# Designing a nanobody against a Hyphomicrobiales carrier domain

The surface this nanobody covers is mostly helical, with adjoining loop residues, and mixes hydrophobic, small polar and charged side chains. It belongs to a carrier domain-containing protein from Hyphomicrobiales. All structures and binding effects here are model predictions, so experiments might show something different.

Target sequence: MTIETRRIVVDALQKAMGTFDNSELSARLNDPAGNVALSELGLDSLTGIEWCMEIETATGLELDPAVLGRLDTLSAFVAHVAGRIEAK

Starting nanobody: QVQLVESGGGLVQAGGSLRLSCAASGSSISLYNIGWYRQAPGKQRDFLAVINGGGRALYADSVKGRFTISRDNAKNTAYLQMNSLKVEDTAVYYCAALRENEFAFAYWGQGTQVTVSS

Predicted structure:
């Protein structure tokens, strides 16, 4: 997992959902080592699709939003995206 | 469980329009977000659009401005209006249903062929 990939993923999240009111969550999102559960993000099916679309715009990847239902943490999702970048 | 049947596909010249329908049975589409996808031979399935129960829609960049998704919950039907069609829009078009708290489309129609000729 790279710091660049995490930055891309978090920037895409903010485009899809806007800024978070919770200052503690925001700090963990912006910390390269921050531990964030995906369940803390308040995602629904539409915002999950939008998040993946923003990542696709930034990376040129094709992402299946279904992966968000199978992963527990932001770091796991960042690793998934990083793996997809390397497989291109 | 919801069953979906697409209709409205066919042969159309470039620059033309088609309206696809996604008729649901077995359950109300009001319980679902409805999406449209397409797949050309030898290619991966492409996301096109999704609409939630409240009418908010998202579009892939490749079709934004040309395609419009809509729903009529009273008729248990969703629609994809496709304008300014191009040869590269040729594909099998699928509708799909997704519960609001899920990320995987679980219910799919059998597809309708759209062929755009130059």
């Amino acid at each position: 997992m790279t710091i660049e990939t995490r930055r891309i993923v978090v920037d895409a999240l903010q485009k899809a959902m806007g800024t978070f009111d919770n200052s503690e969550l925001s700090a963990r999102l912006n910390d390269p080592a921050g531990n964030v559960a995906l369940s803390e993000l308040g995602l629904d099916s539409l915002t999950g699709i939008e998040w993946c679309m923003e990542i696709e715009t930034a990376t040129g990847l094709e992402l299946d939003p279904a992966v968000l239902g199978r992963l527990d943490t932001l770091s796991a999702f960042v690793a998934h995206v990083a793996g997809r970048i390397e497989a291109k | 469980q919801v069953q979906l049947v697409e209709s409205g596909g066919g042969l159309v010249q470039a620059g033309g329009s088609l309206r696809l329908s996604c008729a649901a049975s077995g359950s109300s589409i009001s319980l679902y977000n409805i999406g449209w996808y397409r797949q050309a031979p030898g290619k991966q399935r492409d996301f096109l659009a999704v609409i939630n129960g409240g009418g908010r829609a998202l579009y892939a960049d490749s079709v934004k401005g040309r395609f419009t998704i809509s729903r009529d919950n009273a008729k248990n039907t969703a629609y994809l209006q496709m304008n300014s069609l191009k040869v590269e829009d040729t594909a099998v078009y699928y509708c799909a249903a997704l519960r609001e708290n899920e990320f995987a489309f679980a219910y799919w129609g059998q597809g309708t062929q759209v062929t755009v000729s130059s």

Numbering is sequential along each chain, not by an antibody scheme. Every mutation is in the binder, and each design is built on and compared with the running best, initially the starting nanobody.

## 1. R99G+E100P

Q: What does R99G+E100P do in CDR3?

A: The predicted effect is negative. Binder R99 grazes target S45, while E100 hydrogen-bonds to S45 through the backbone and lies near the like-charged target D44. The variant has no reliable pose. The loop's shape may be disturbed, but this design cannot separate the two mutations.

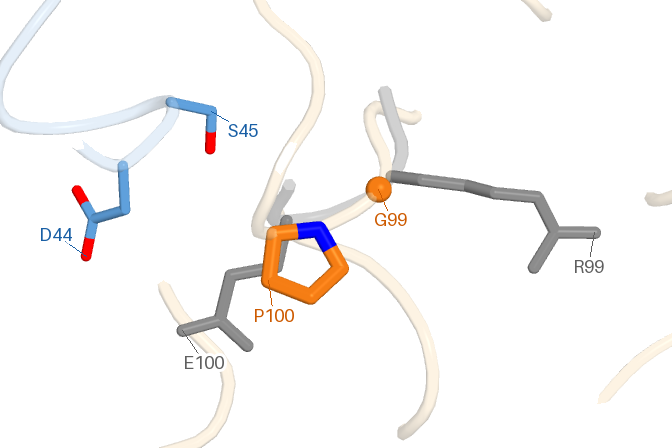
R99G+E100P beside target D44 and S45, with old side chains gray, new ones orange and target residues blue. These views use one predicted model apiece and draw its polar contacts as dashes; some don't hold up in repeat predictions, and the text doesn't count them.

## 2. V50E

Q: How does V50E in CDR2 fare?

A: It is expected to be a much weaker binder. The valine rests against target L46, and with glutamate the complex cannot be placed confidently. Burying a charge against leucine is probably costly.

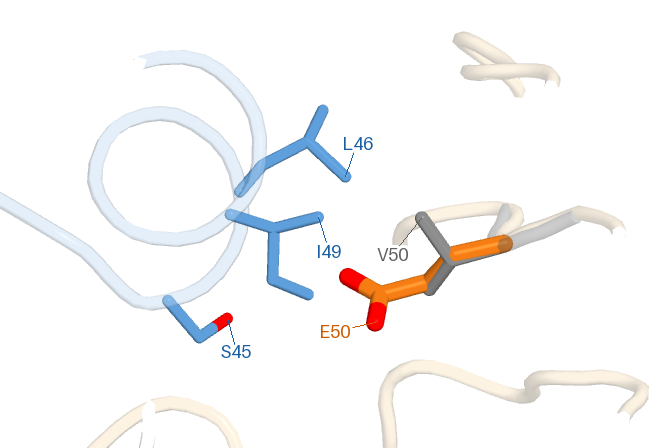
V50E laid onto the earlier pose, near target S45, L46 and I49.

## 3. N101F+A104E

Q: What follows from N101F+A104E in CDR3?

A: The predicted effect is positive, and this becomes the running best. Binder N101 has no lasting contact, whereas F101 lies against target D44. Binder A104 only brushes target A66, whereas E104 packs there and forms a salt bridge with target R70. Binder F103 also reaches A66. Either mutation, or both, could be responsible.

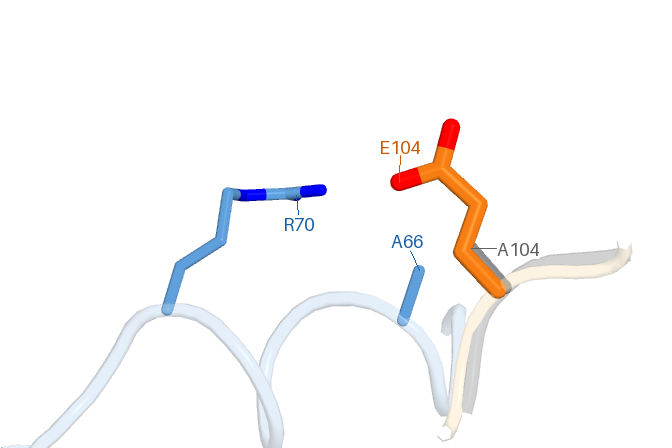
A104E with target A66 and R70.

## 4. N52D+A106K

Q: How does N52D+A106K, spanning CDR2 and CDR3, compare?

A: This design is expected to be a stronger binder, and both mutations carry forward. Binder position 52 touches target L46 before and after, and position 106 has no stable contact either way. Binder F103 leaves target G69, and E104 loses its salt bridge with target R70. These contacts do not explain the gain.

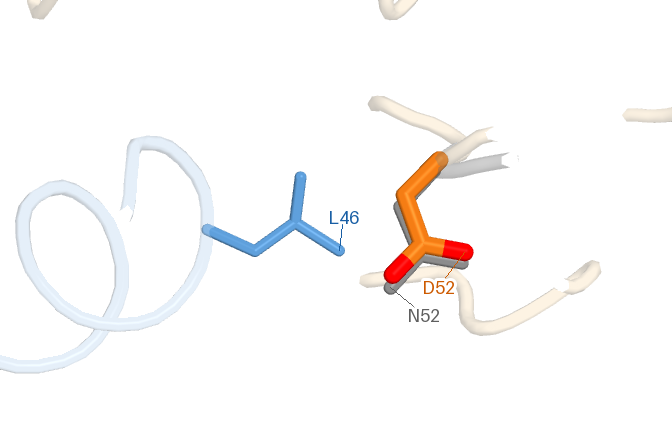
N52D beside target L46.

## 5. F101L+E104M

Q: What happens with F101L+E104M in CDR3?

A: The predicted effect is strongly negative. The new side chains still touch target D44 and A66, respectively. However, binder R56 switches its salt bridge from target E50 to D44, and binder F103 trades target L43 for G69. The interface seems to shift, though neither mutation is tested alone.

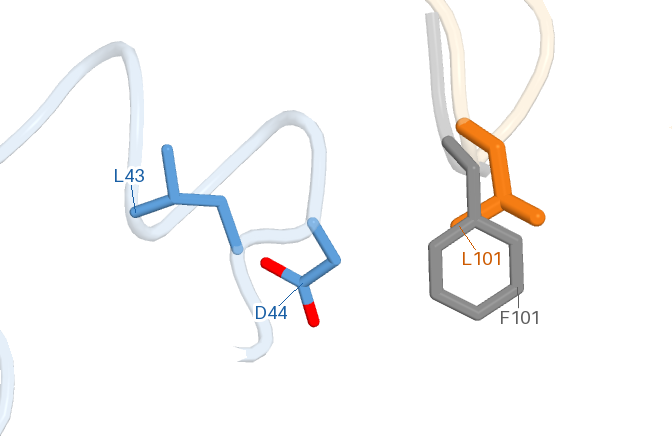
F101L near target L43 and D44.

## 6. F101N+E104A

Q: What about F101N+E104A, which restores the starting residues there?

A: A weaker binder is expected. Binder position 101 loses target D44, while A104 still meets target A66. Binder F103 gains target G69 but loses a backbone hydrogen bond to A66. This supports the F101 and E104 pair without showing which matters more.

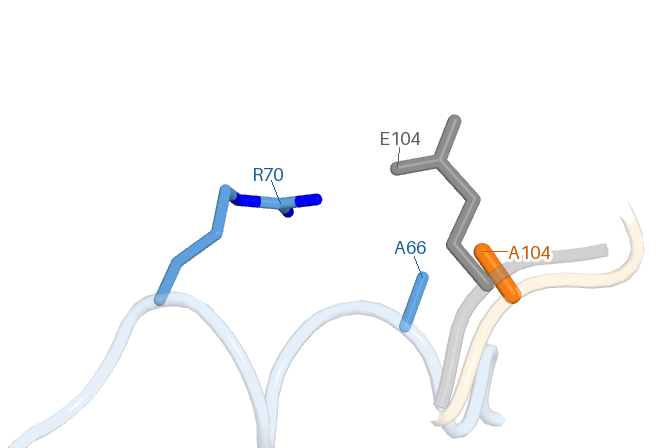
E104A with target A66 and R70.

## 7. L58R

Q: What is the effect of L58R in CDR2?

A: It is predicted to be strongly negative. The leucine lies across target L46, I49 and E50. Arginine gives up I49 and forms a salt bridge with E50, while binder R56 loses its own. Binder N33 also leaves L46, although E104 regains target R70. The new charge pairs apparently cannot make up for the lost hydrophobic packing and the displaced R56 bridge.

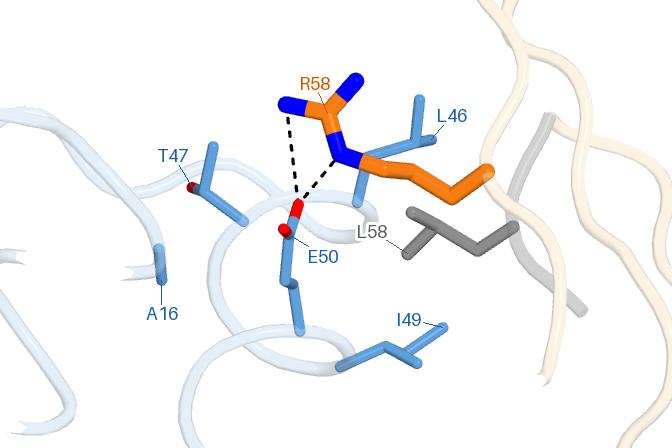
L58R among target L46, T47, I49 and E50.

## 8. L98S

Q: How does L98S in CDR3 perform?

A: It is expected to be a far weaker binder. Leucine sits against target S45, which serine hardly reaches. Binder N33 loses target L46, and R56 swaps target E50 for D44. Hydrophobic bulk here probably supports the surrounding interface.

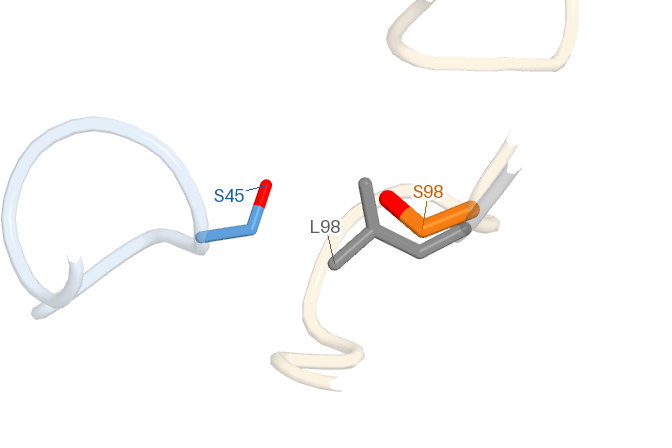
L98S beside target S45.

## 9. R56T+F101N

Q: What comes of R56T in CDR2 together with F101N in CDR3?

A: The predicted effect is large and negative. Binder T56 keeps target L46 but lacks arginine's salt bridge to E50, and N101 no longer holds target D44. Binder N33 loses L46, while F103 picks up target G69. Both mutations remove contacts, so both may contribute.

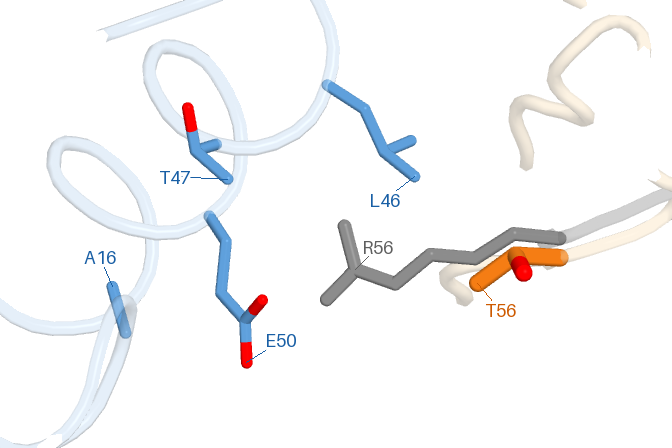
R56T near target L46, T47 and E50.

## 10. F103V+F105Y

Q: Where does F103V+F105Y in CDR3 lead?

A: A much weaker binder is expected. Binder F103 nestles among target L43, D44, S45, G48 and L68, with a backbone hydrogen bond to A66, and binder F105 covers target I49. The variant yields no trustworthy pose. Valine may underfill the hollow, or tyrosine's hydroxyl may suit I49 poorly.

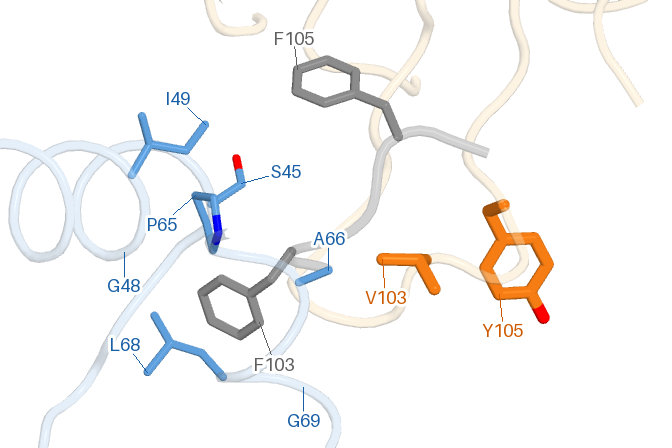
F103V+F105Y laid onto the earlier pose, near target S45, G48, I49, A66 and L68.

## 11. N33G

Q: What does N33G do in CDR1?

A: The predicted effect is about neutral, and the running best stays. The asparagine hydrogen-bonds to target S45 and touches L46, while glycine does neither. Binder R99 and E102 gain backbone hydrogen bonds to S45, and F103 reaches target P65, which may compensate.

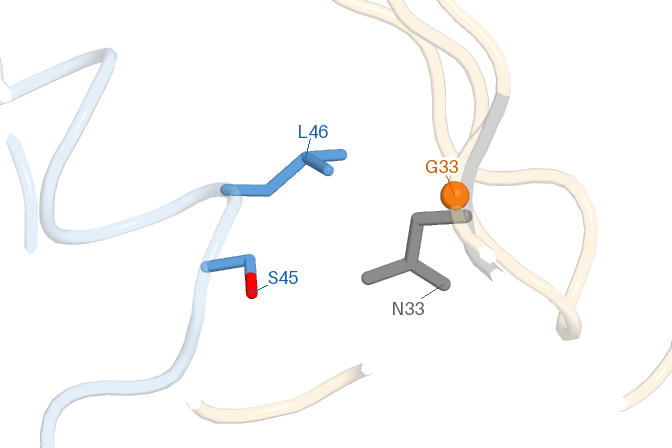
N33G with target S45 and L46.

## 12. R56L

Q: How does R56L in CDR2 fare?

A: It is expected to be a weaker binder. Leucine preserves the contact with target L46 but cannot form the salt bridge to E50, and binder L58 slips off L46. With threonine also in a weaker design, this suggests that arginine's charge and reach matter.

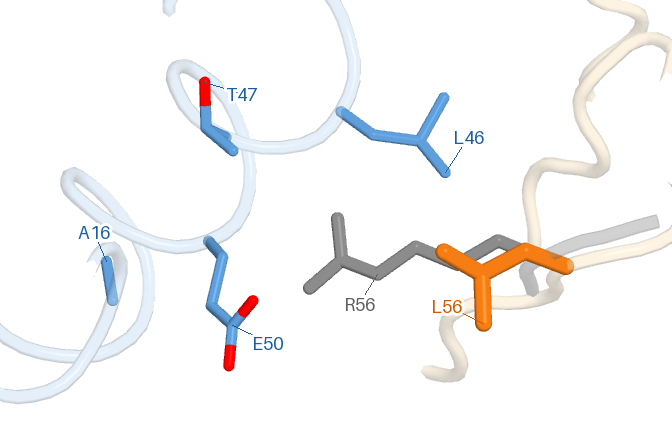
R56L near target L46, T47 and E50.

## 13. L98I

Q: What follows from L98I in CDR3?

A: The predicted effect is positive, giving a new running best. Both side chains pack against target S45, and binder E100 loses a hydrogen bond to S45 while keeping the backbone-to-backbone link. The contacts offer no clear reason. Isoleucine retains the bulk that serine lacks, and its branching may steady the loop.

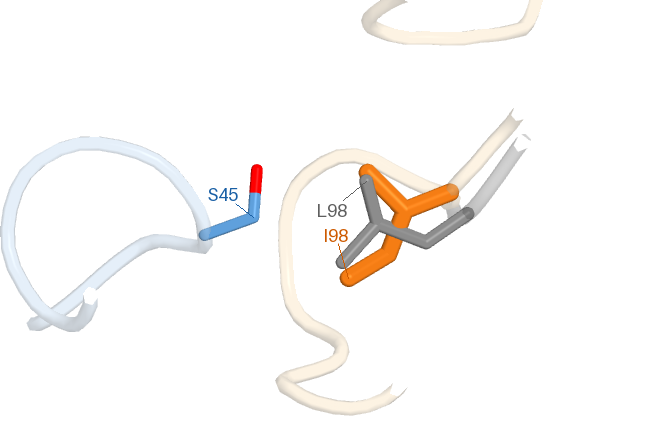
L98I beside target S45.

## 14. L58V+E100P

Q: How does L58V in CDR2 combine with E100P in CDR3?

A: Predicted binding is essentially unchanged, so neither is kept. Binder V58 retains target L46 and E50 and exchanges I49 for M53. Binder P100 removes the like-charge pairing with target D44 and still hydrogen-bonds to S45 through the backbone. Valine's hydrophobic character may suit position 58 better than arginine's charge, though the two mutations could offset each other.

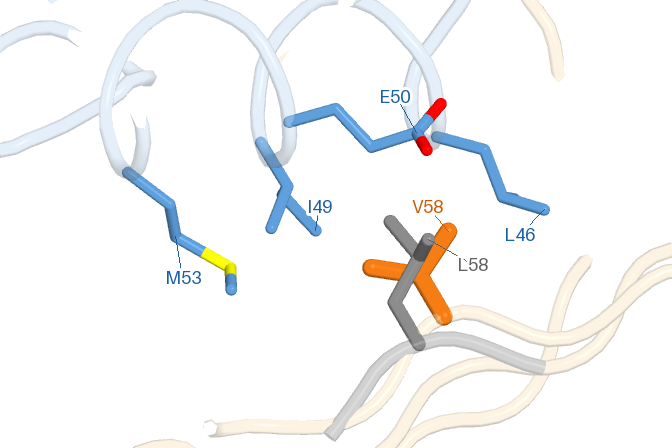
L58V among target L46, I49, E50 and M53.

## 15. I29L

Q: What happens with I29L in CDR1?

A: No real change in binding is expected, and the running best stands. Neither side chain makes lasting contact with the target, which probably explains the tolerance.

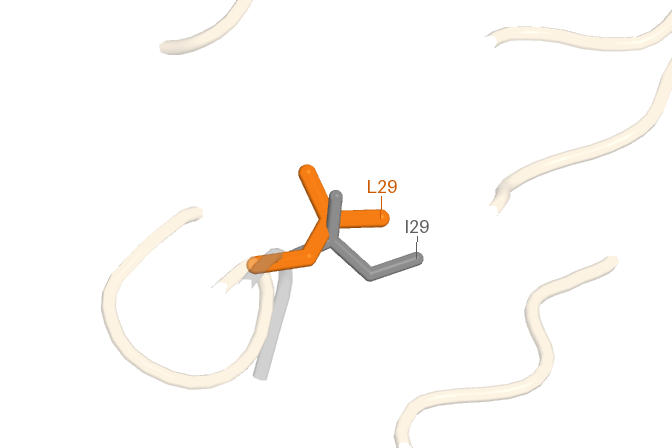
I29L, with no target residue close enough to draw.

## 16. A57T+E100P

Q: What about A57T in CDR2 with E100P in CDR3?

A: The predicted effect is roughly neutral, and neither is kept. Binder position 57 has no steady target contact either way, and P100 again bonds to target S45 through the backbone. Proline's repeated tolerance points toward R99G as the problem in design 1, although the surrounding sequence differs.

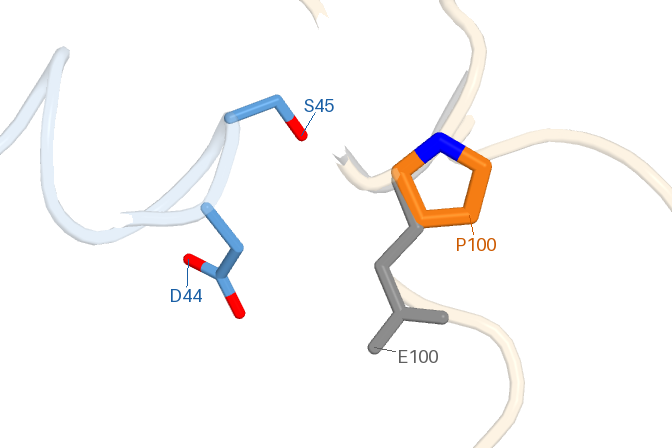
E100P beside target D44 and S45.

## The overall best

Design 13 is the overall best, carrying N52D+L98I+N101F+A104E+A106K. It is expected to be a far stronger binder than the starting nanobody, and its interface is predicted with confidence.

Final sequence: QVQLVESGGGLVQAGGSLRLSCAASGSSISLYNIGWYRQAPGKQRDFLAVIDGGGRALYADSVKGRFTISRDNAKNTAYLQMNSLKVEDTAVYYCAAIREFEFEFKYWGQGTQVTVSS

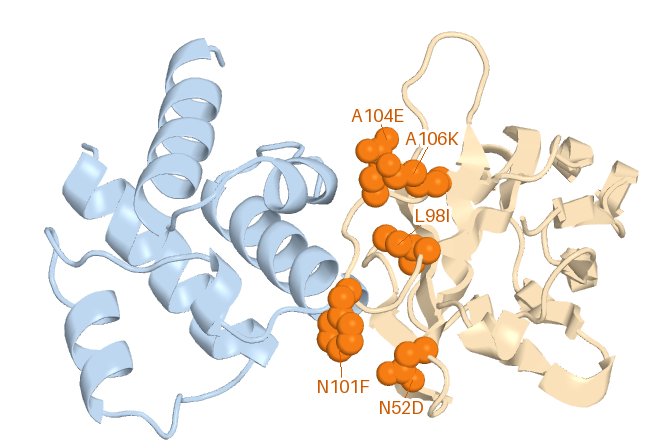
The final complex, with the target pale blue, the binder pale orange and side chains that differ from the start as orange spheres.

## What this target wants

The predictions favor hydrophobic cover over target L46, I49 and M53, supplied by binder F47, V50, L58 and F105. Binder F103 fills the hollow between target L43 and L68, and R56 supplies a long, positive side chain for target E50. Beside target S45, they favor a bulky hydrophobic residue at binder position 98, with isoleucine the best tried. The backbone at position 100 appears to matter more than its side chain.

Binder F101 and E104, against target D44 and A66, are favored as a pair. So are D52 and K106, for reasons the contacts leave open.

The predictions argue against glutamate at binder position 50, arginine at 58, serine at 98, removing the charge at 56, and replacing F103 and F105 together. An added salt bridge does not ensure stronger predicted binding, especially when it costs existing packing.